Researcher: The site on this bacterial DUF5678 domain-containing protein mixes exposed hydrophobic side chains with charged and polar groups. How does an antibody Fv cover the greasy parts while giving the polar ones partners?

Target: MAVGDFMTKEEIYAEFESEWIVLKDPVVENYEVKGGILVSHGKDRDAVYAKMSEIPIPRSIATMYTGKIPKGTAVVI

Starting design: VH: EVQLVESGGGLVQPGGSLRLSCAASGYSFSFYIIHWVRQAPGKGLEWIGGILPFIGKPIFSPKFKGRFTISADTSKNTAYLQMNSLRAEDTAVYYCARDDIGKGLDYWGQGTLVTVSS VL: DIQMTQSPSSLSASVGDRVTITCRASSSVDGYLVHWYQQKPGKAPKLLIYSDDTLQSGVPSRFSGSRSGTDFTLTISSLQPEDFATYYCQQSLGSRPVLTFGQGTKVEIK

A model of the two together, with the target as the first chain:
């Protein structure tokens, strides 16, 4: 569950409550993010997203929010 | 306070080019998607494309591939829509809008009119 | 590439009526969200409902959204004079920020 570990979507929702999440190298199936390598997490969206700068180019990134809104949707960027 | 202001609209001849600007303020410009949406007179909303300024790689509606490009300058908090080979059908009000990455377009500019006419 | 088909294209209703506008997605693929916008003549659109059913801050509670399969509904529980506008649904594909708008529904007050 540490930064740098691969986490499934289910593990992320179980571990983090109402937090923003940045993943690298996401696994995507049928337009759904199944998991990825944890880069950052927390309640401050801007601080979490600033960590995207640590992801090597070419970047493969997904973001999530583990609160009620959006309802479990992860977005590849 | 979040603000988006479009500029650069005007009258242009068919085949011409025009660059629109979307100046953003009041938020962390790099980490929200800016979308370009147009509306022809009396018609509905049409998505052109978007960009996350931090990443810098735009995504386009398939309809607009090849003629339009989107860029962002994080030092100026400004996104751009470069339109080339303009046609009469491109006559529309052009909006930029902010997207909290999949949570809908929560702030819009007032729009800038582009008229393509000989 | 998901198409959104709104119905009806226009309607007329009286103040106090319950108004329902429907969008249908062309695909049953899971993982997309639907947002709703209000646009008054000469103005930019305004976000009302995001992520199917979440009310945007500052929007009156008479607006609500719901989802059933590929059918999405915007409801105005008691129509007010200021609700004269055109309404748009818009989808975003859940894993990517690719957008499609419905063609719009014009609501006229009798």
């Amino acid at each position: 569950m540490a930064v740098g570990d691969f986490m499934t979507k289910e593990e992320i929702y179980a571990e983090f409550e109402s937090e923003w999440i940045v993943l690298k190298d996401p696994v995507v199936e049928n337009y759904e993010v199944k998991g990825g390598i944890l880069v950052s997490h927390g309640k401050d969206r801007d601080a979490v997203y600033a960590k995207m700068s640590e992801i090597p180019i070419p970047r493969s990134i997904a973001t999530m929010y583990t609160g009620k809104i959006p309802k479990g949707t992860a977005v590849v960027i | 306070e979040v603000q988006l202001v479009e500029s650069g609209g005007g009258l242009v001849q068919p085949g011409g080019s025009l660059r629109l600007s979307c100046a953003a303020s009041g938020y962390s410009f790099s980490f929200y998607i800016i979308h370009w949406v147009r509306q022809a007179p009396g018609k509905g909303l049409e998505w052109i494309g978007g960009i996350l300024p931090f990443i810098g790689k735009p995504i386009f509606s398939p309809k607009f591939k090849g003629r339009f490009t989107i860029s962002a300058d994080t030092s100026k908090n400004t996104a751009y829509l470069q339109m080339n080979s303009l046609r009469a059908e491109d006559t529309a009000v052009y909006y930029c809008a902010r997207d909290d990455i999949g949570k809908g377009l929560d702030y819009w500019g007032q729009g800038t009119l582009v008229t393509v006419s000989s | 590439d998901i198409q959104m088909t709104q119905s009806p294209s226009s309607l007329s209703a009286s103040v106090g009526d319950r108004v329902t506008i429907t969008c249908r997605a062309s695909s049953s693929v899971d993982g997309y969200l639907v947002h709703w916008y209000q646009q008054k003549p000469g103005k930019a659109p305004k976000l009302l409902i995001y992520s199917d059913d979440t009310l945007q801050s500052g929007v009156p509670s008479r607006f609500s959204g719901s989802r059933s399969g590929t059918d999405f509904t915007l409801t105005i529980s008691s129509l007010q004079p200021e609700d004269f506008a055109t309404y748009y649904c818009q989808q975003s594909l859940g894993s990517r920020p690719v957008l499609t708008f419905g063609q719009g529904t014009k609501v006229e007050i009798k």

Modeller: It starts with heavy Phe31 and Phe54 against a target helix, heavy Asp100 paired with target Arg45, and the light chain around target Tyr31. Numbering is sequential within each chain. All structures and binding outcomes here are computed, and none has been tested experimentally.

Researcher: The first step puts alanine in place of light Ser95, in CDR-L3. What happens?

Modeller: The predicted stability hardly changes, so the starting design remains the current lead. Serine hydrogen-bonds to the backbone of target Tyr31 and Val76. Alanine loses the Val76 link but bonds to Tyr31 through its own backbone and rests against Glu32, so the hydroxyl seems dispensable.

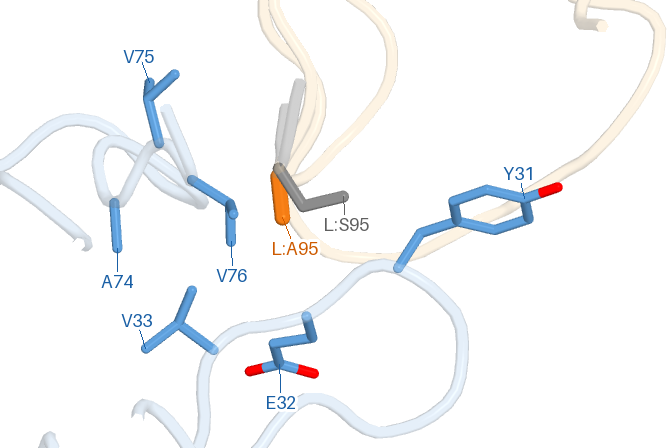
Alanine in place of light Ser95 near target Tyr31, Glu32 and Val76, with the old side chain gray, the new one orange and the target blue. Here and below, any dashes link polar atoms that lie close in one sampled model; the description keeps to bonds found in a majority of the models.

Researcher: What about isoleucine in place of heavy Ser28, in CDR-H1?

Modeller: That is expected to hurt. Serine hydrogen-bonds to target Asp46, whereas the variant has no reliable modelled arrangement. A hydrocarbon side chain probably leaves the carboxylate short of a partner.

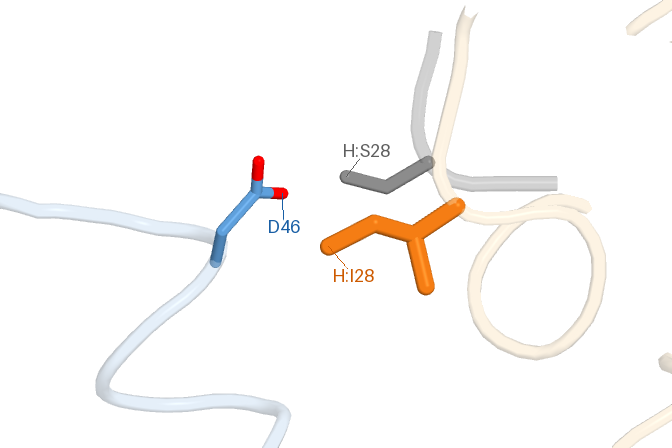
Isoleucine in place of heavy Ser28, with target Asp46.

Researcher: And arginine in place of heavy Tyr32, in CDR-H1, with serine in place of light Arg96, in CDR-L3?

Modeller: The pair is less likely to bind, by the model, and cannot be placed with confidence. Tyr32 lies against target Arg45, where another positive charge could be repelled, while light Arg96 only grazes target Val75 and Val76. Either mutation could contribute.

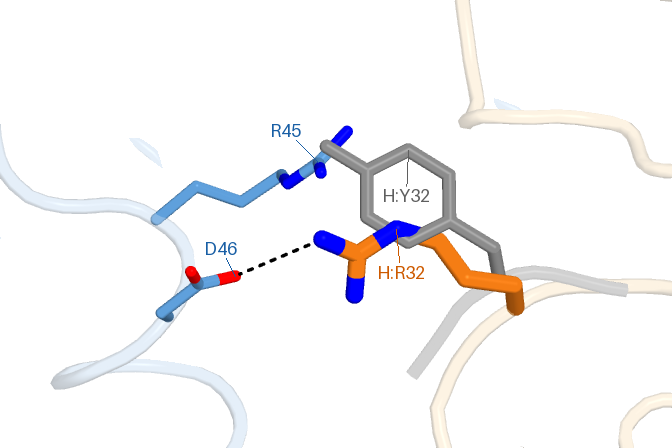
Arginine in place of heavy Tyr32, with target Arg45 and Asp46.

Researcher: How does glutamine fare in place of heavy Ile101, in CDR-H3?

Modeller: It is predicted to stabilize the complex greatly, and it enters the current lead. Isoleucine offers only nonpolar contact with target Tyr49, Val75 and Ile77. Glutamine fits against Trp20, Thr63 and Val75, and hydrogen-bonds to Tyr49, Thr63 and the backbone of Thr63 and Thr73. Its amide can both donate and accept, which apparently suits the polar groups in this otherwise greasy spot. The gain comes even though light Ser95 loses its bond to target Val76.

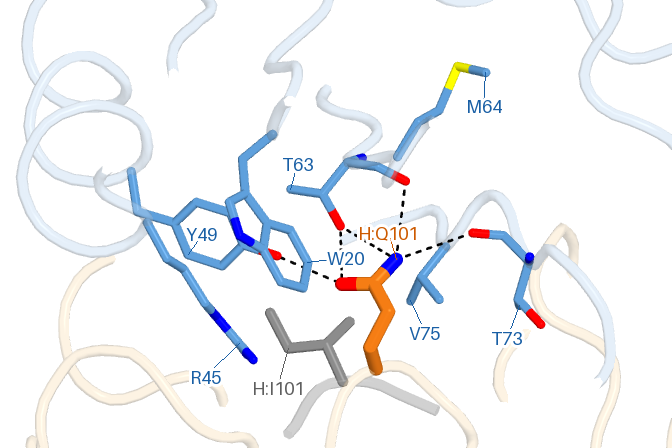
Glutamine in place of heavy Ile101, with target Trp20, Tyr49, Thr63, Thr73 and Val75.

Researcher: Next is phenylalanine in place of heavy Leu52, in CDR-H2.

Modeller: The model makes this more likely to bind, and it is carried forward. Leucine touches target Met52 and Ile77; the ring keeps both and reaches Tyr49. Fuller coverage of that hydrophobic patch seems to outweigh a lost salt bridge between light Asp52 and target Lys71.

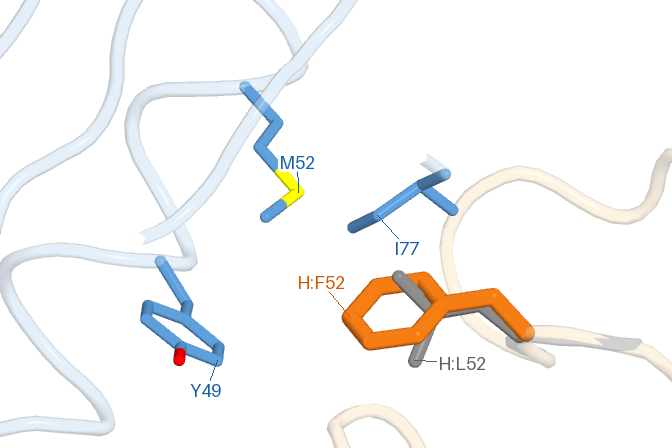
Phenylalanine in place of heavy Leu52, with target Tyr49, Met52 and Ile77.

Researcher: What does lysine do in place of heavy Tyr32?

Modeller: It is predicted to destabilize the complex. The ring that lies along target Arg45 gives way to a positive charge close to it, and heavy Phe31 loses its backbone hydrogen bond to that arginine. Repulsion would also fit the earlier result with arginine here.

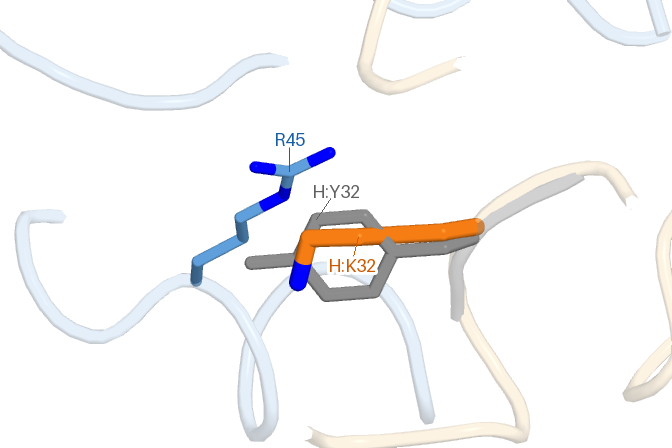
Lysine in place of heavy Tyr32, with target Arg45.

Researcher: Take valine in place of heavy Ile33, in CDR-H1, plus leucine in place of heavy Phe52.

Modeller: Together they are expected to hurt badly, and no dependable structure emerges. Ile33 only brushes target Val75, while Phe52 spans Tyr49, Met52 and Ile77. Shrinking both may leave a gap. Leucine sits in the modelled interface of earlier designs, so its return is probably not the whole explanation.

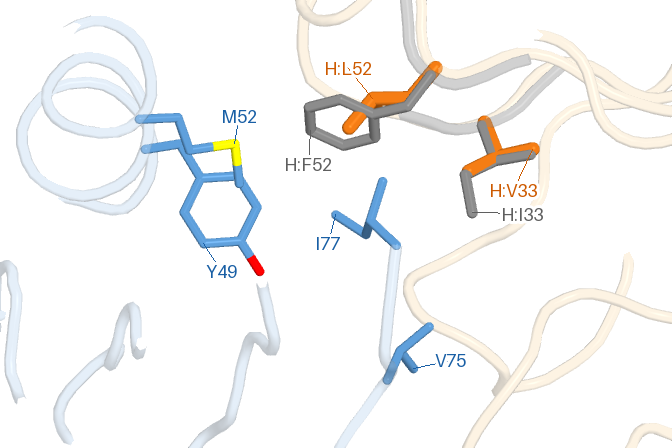
Valine in place of heavy Ile33 and leucine in place of heavy Phe52, with target Tyr49, Met52, Val75 and Ile77.

Researcher: And glycine in place of heavy Phe54, in CDR-H2?

Modeller: Binding becomes less likely, by the model. The ring covers target Ala50, Met52 and Ser53 on the helix, and glycine makes no lasting contact. Losing that buried surface is the probable cost.

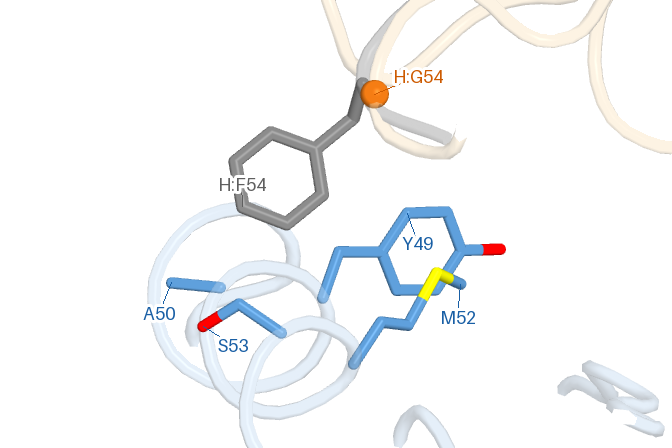
Glycine in place of heavy Phe54, with target Tyr49, Ala50, Met52 and Ser53.

Researcher: What follows from arginine in place of light Ser95?

Modeller: The complex is predicted to be strongly destabilized. Arginine still touches target Val28 and Tyr31, but gives up serine's contact with Glu32 and its hydrogen bond to the Tyr31 backbone. Heavy Gln101 also loses its hold on target Val75 and the Thr63 backbone. Since alanine is tolerated, a bulky, charged residue here may shift the wider interface.

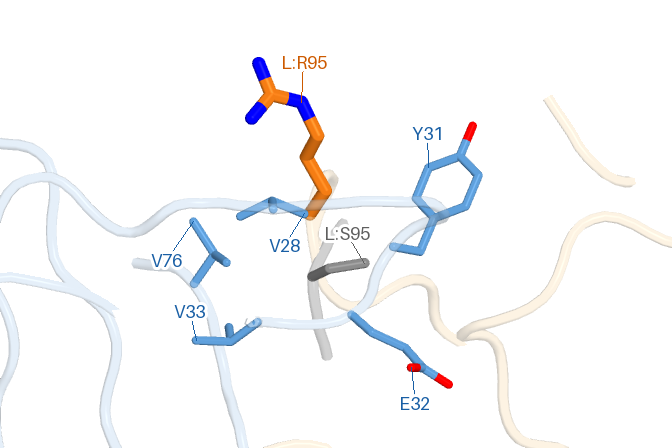
Arginine in place of light Ser95, with target Val28, Tyr31 and Glu32.

Researcher: This step has phenylalanine in place of heavy Tyr32 and serine in place of heavy Asp100, in CDR-H3.

Modeller: The combination is expected to hurt. Phenylalanine still lies against target Arg45, but serine cannot replace aspartate's salt bridge to it, and heavy Phe54 and Ile55 lose some contact with the helix. The missing charge pair is a plausible cause, although the mutations are not separated.

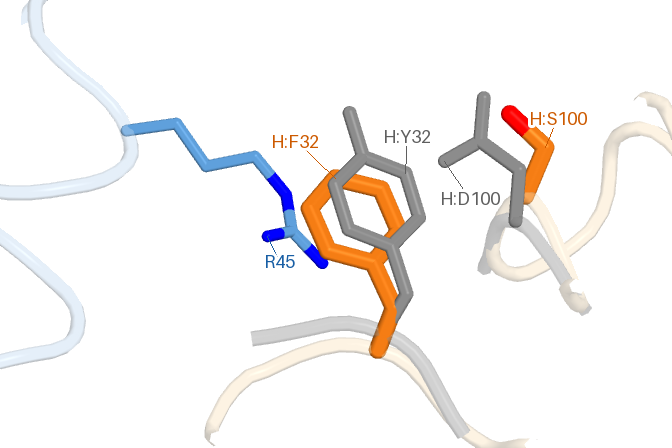
Phenylalanine in place of heavy Tyr32 and serine in place of heavy Asp100, with target Arg45.

Researcher: How about arginine in place of heavy Phe52?

Modeller: That design is far less likely to bind, by the model, and its position on the target is uncertain. It presumably brings a charge into the nonpolar patch of target Tyr49, Met52 and Ile77, which the ring covers.

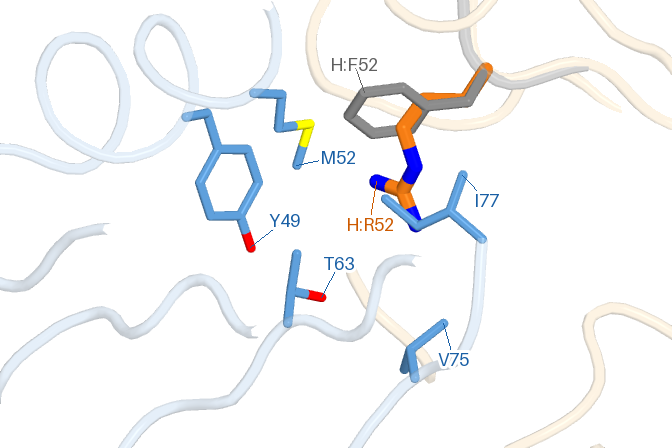
Arginine in place of heavy Phe52, laid onto the earlier design's pose, with target Tyr49, Met52 and Ile77.

Researcher: And proline in place of light Gly94, in CDR-L3?

Modeller: It is expected to make little difference, and glycine stays. Proline preserves the backbone hydrogen bond to target Val76 and adds contact with Val75. The loop seems to accept the rigid ring without profiting from it.

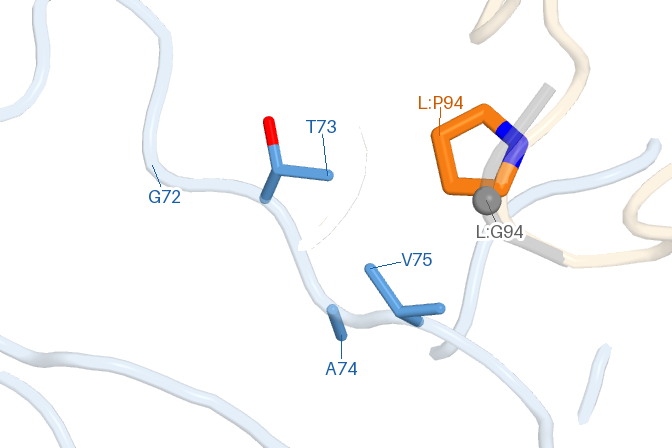
Proline in place of light Gly94, with target Thr73, Ala74 and Val75.

Researcher: What of tyrosine in place of heavy Ile33, with serine in place of light Thr54, in CDR-L2?

Modeller: They are expected to help, and both join the current lead. Tyrosine skims target Val76 and Ile77 where isoleucine skims Val75. Serine, like threonine, just reaches target Pro70, and light Tyr50 now settles against that proline. These faint contacts explain little, and neither mutation can take the credit alone.

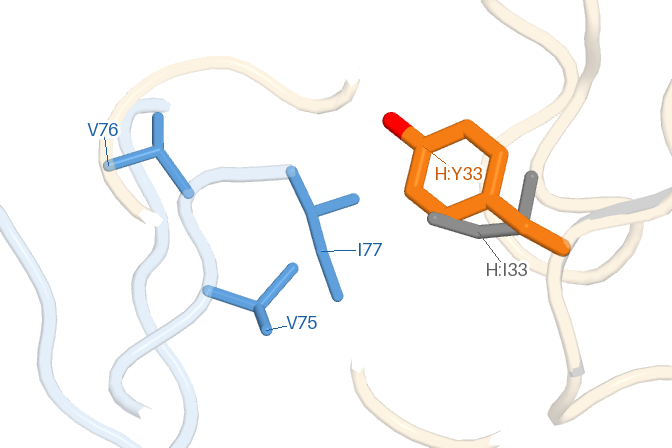
Tyrosine in place of heavy Ile33, with target Val75, Val76 and Ile77.

Researcher: Now leucine in place of heavy Phe52, with isoleucine in place of light Gly94.

Modeller: A large destabilization is predicted, with no trustworthy structure. Leucine offers less cover for target Tyr49, Met52 and Ile77, and a branched residue might disturb the backbone bond that Gly94 makes to target Val76. Their shares are unknown.

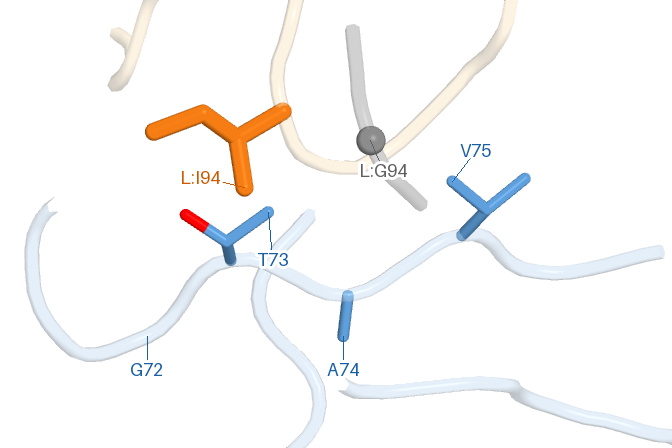
Isoleucine in place of light Gly94, with target Thr73, Ala74 and Val75.

Researcher: What happens with tyrosine in place of heavy Phe52?

Modeller: It is expected to hurt a great deal. The ring keeps target Met52 and Ile77 but loses Tyr49, and light Tyr50 leaves target Pro70. The only addition is a hydroxyl, so this spot seems to have little tolerance for extra length or polarity, in line with the arginine result.

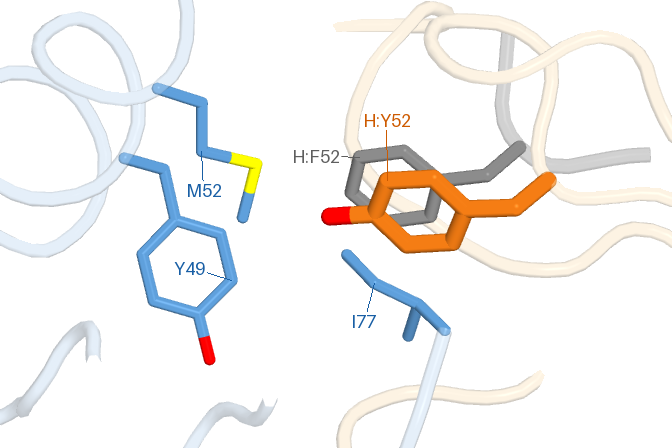
Tyrosine in place of heavy Phe52, with target Tyr49, Met52 and Ile77.

Researcher: And leucine in place of light Val29, in CDR-L1?

Modeller: It is about as likely to bind, by the model, and is not kept. Valine rests on target Tyr31, while leucine only grazes it and light Leu33 picks up target Gly72. The small changes may offset each other.

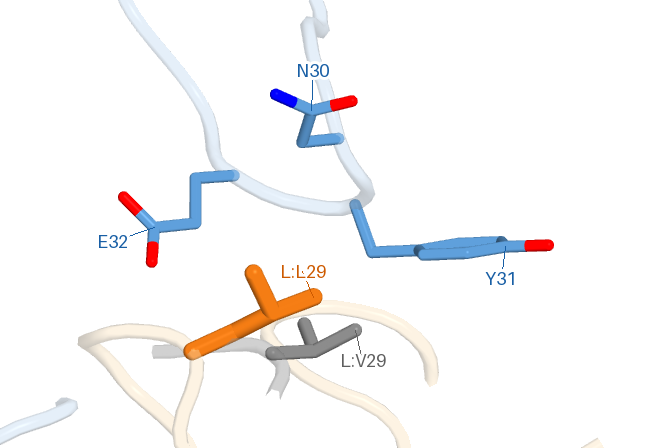
Leucine in place of light Val29, with target Asn30, Tyr31 and Glu32.

Researcher: How does proline do in place of light Ser54?

Modeller: Predicted stability stays about level, so serine remains. Its faint touch on target Pro70 disappears, suggesting that this edge position contributes little directly.

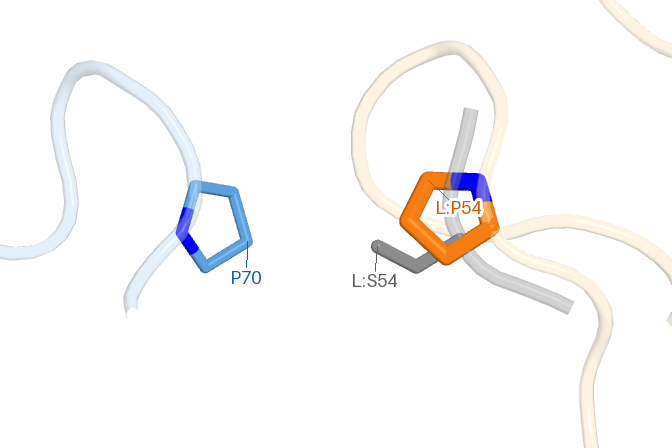
Proline in place of light Ser54, with target Pro70.

Researcher: What about tyrosine in place of heavy Phe31, in CDR-H1?

Modeller: The mutation is predicted to destabilize the complex. The backbone hydrogen bond to target Arg45 survives, as does contact with Tyr49 and Ala50, but contact with Asp46 goes. The hydroxyl gains no partner on the target and may nudge the ring aside.

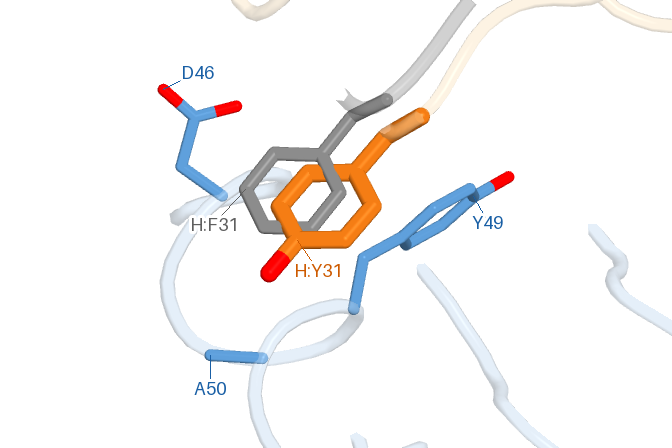
Tyrosine in place of heavy Phe31, with target Asp46, Tyr49 and Ala50.

Researcher: Which design comes out best overall?

Modeller: The one carrying heavy Tyr33, Phe52 and Gln101 with light Ser54. By the model, it is far more likely to bind than the starting design, and its predicted interface is confident.

Final design: VH: EVQLVESGGGLVQPGGSLRLSCAASGYSFSFYYIHWVRQAPGKGLEWIGGIFPFIGKPIFSPKFKGRFTISADTSKNTAYLQMNSLRAEDTAVYYCARDDQGKGLDYWGQGTLVTVSS VL: DIQMTQSPSSLSASVGDRVTITCRASSSVDGYLVHWYQQKPGKAPKLLIYSDDSLQSGVPSRFSGSRSGTDFTLTISSLQPEDFATYYCQQSLGSRPVLTFGQGTKVEIK

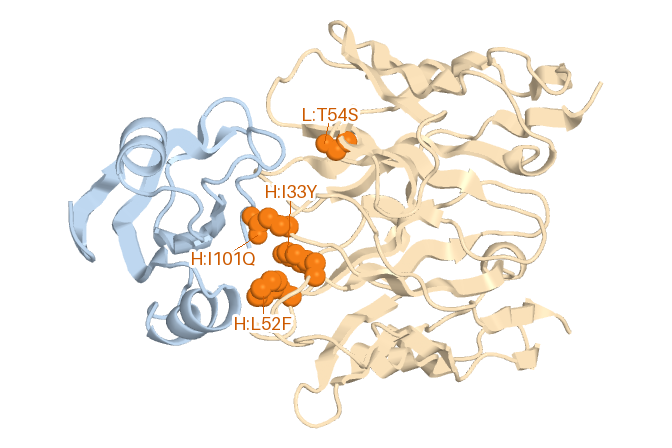
The whole final complex, with the target pale blue, the binder pale orange and side chains that differ from the start as orange spheres.

Researcher: So what does this target want from a binder?

Modeller: The predictions favor glutamine at heavy 101, where an amide can hydrogen-bond with target Tyr49, Thr63 and nearby backbone. They favor phenylalanine at heavy 52 over target Tyr49, Met52 and Ile77, and at heavy 31 and 54 along the helix. The charged end of that helix suits a hydrogen-bond donor at heavy 28 for target Asp46, and a ring at heavy 32 and probably an acid at heavy 100 for Arg45. Light 95 suits a small residue beside target Tyr31, while heavy Tyr33 and light Ser54 are supported only as a pair.

The predictions argue against positive charge at heavy 32 or 52, an added ring hydroxyl at heavy 31 or 52, removing the side chain at heavy 54, and a long, charged residue at light 95.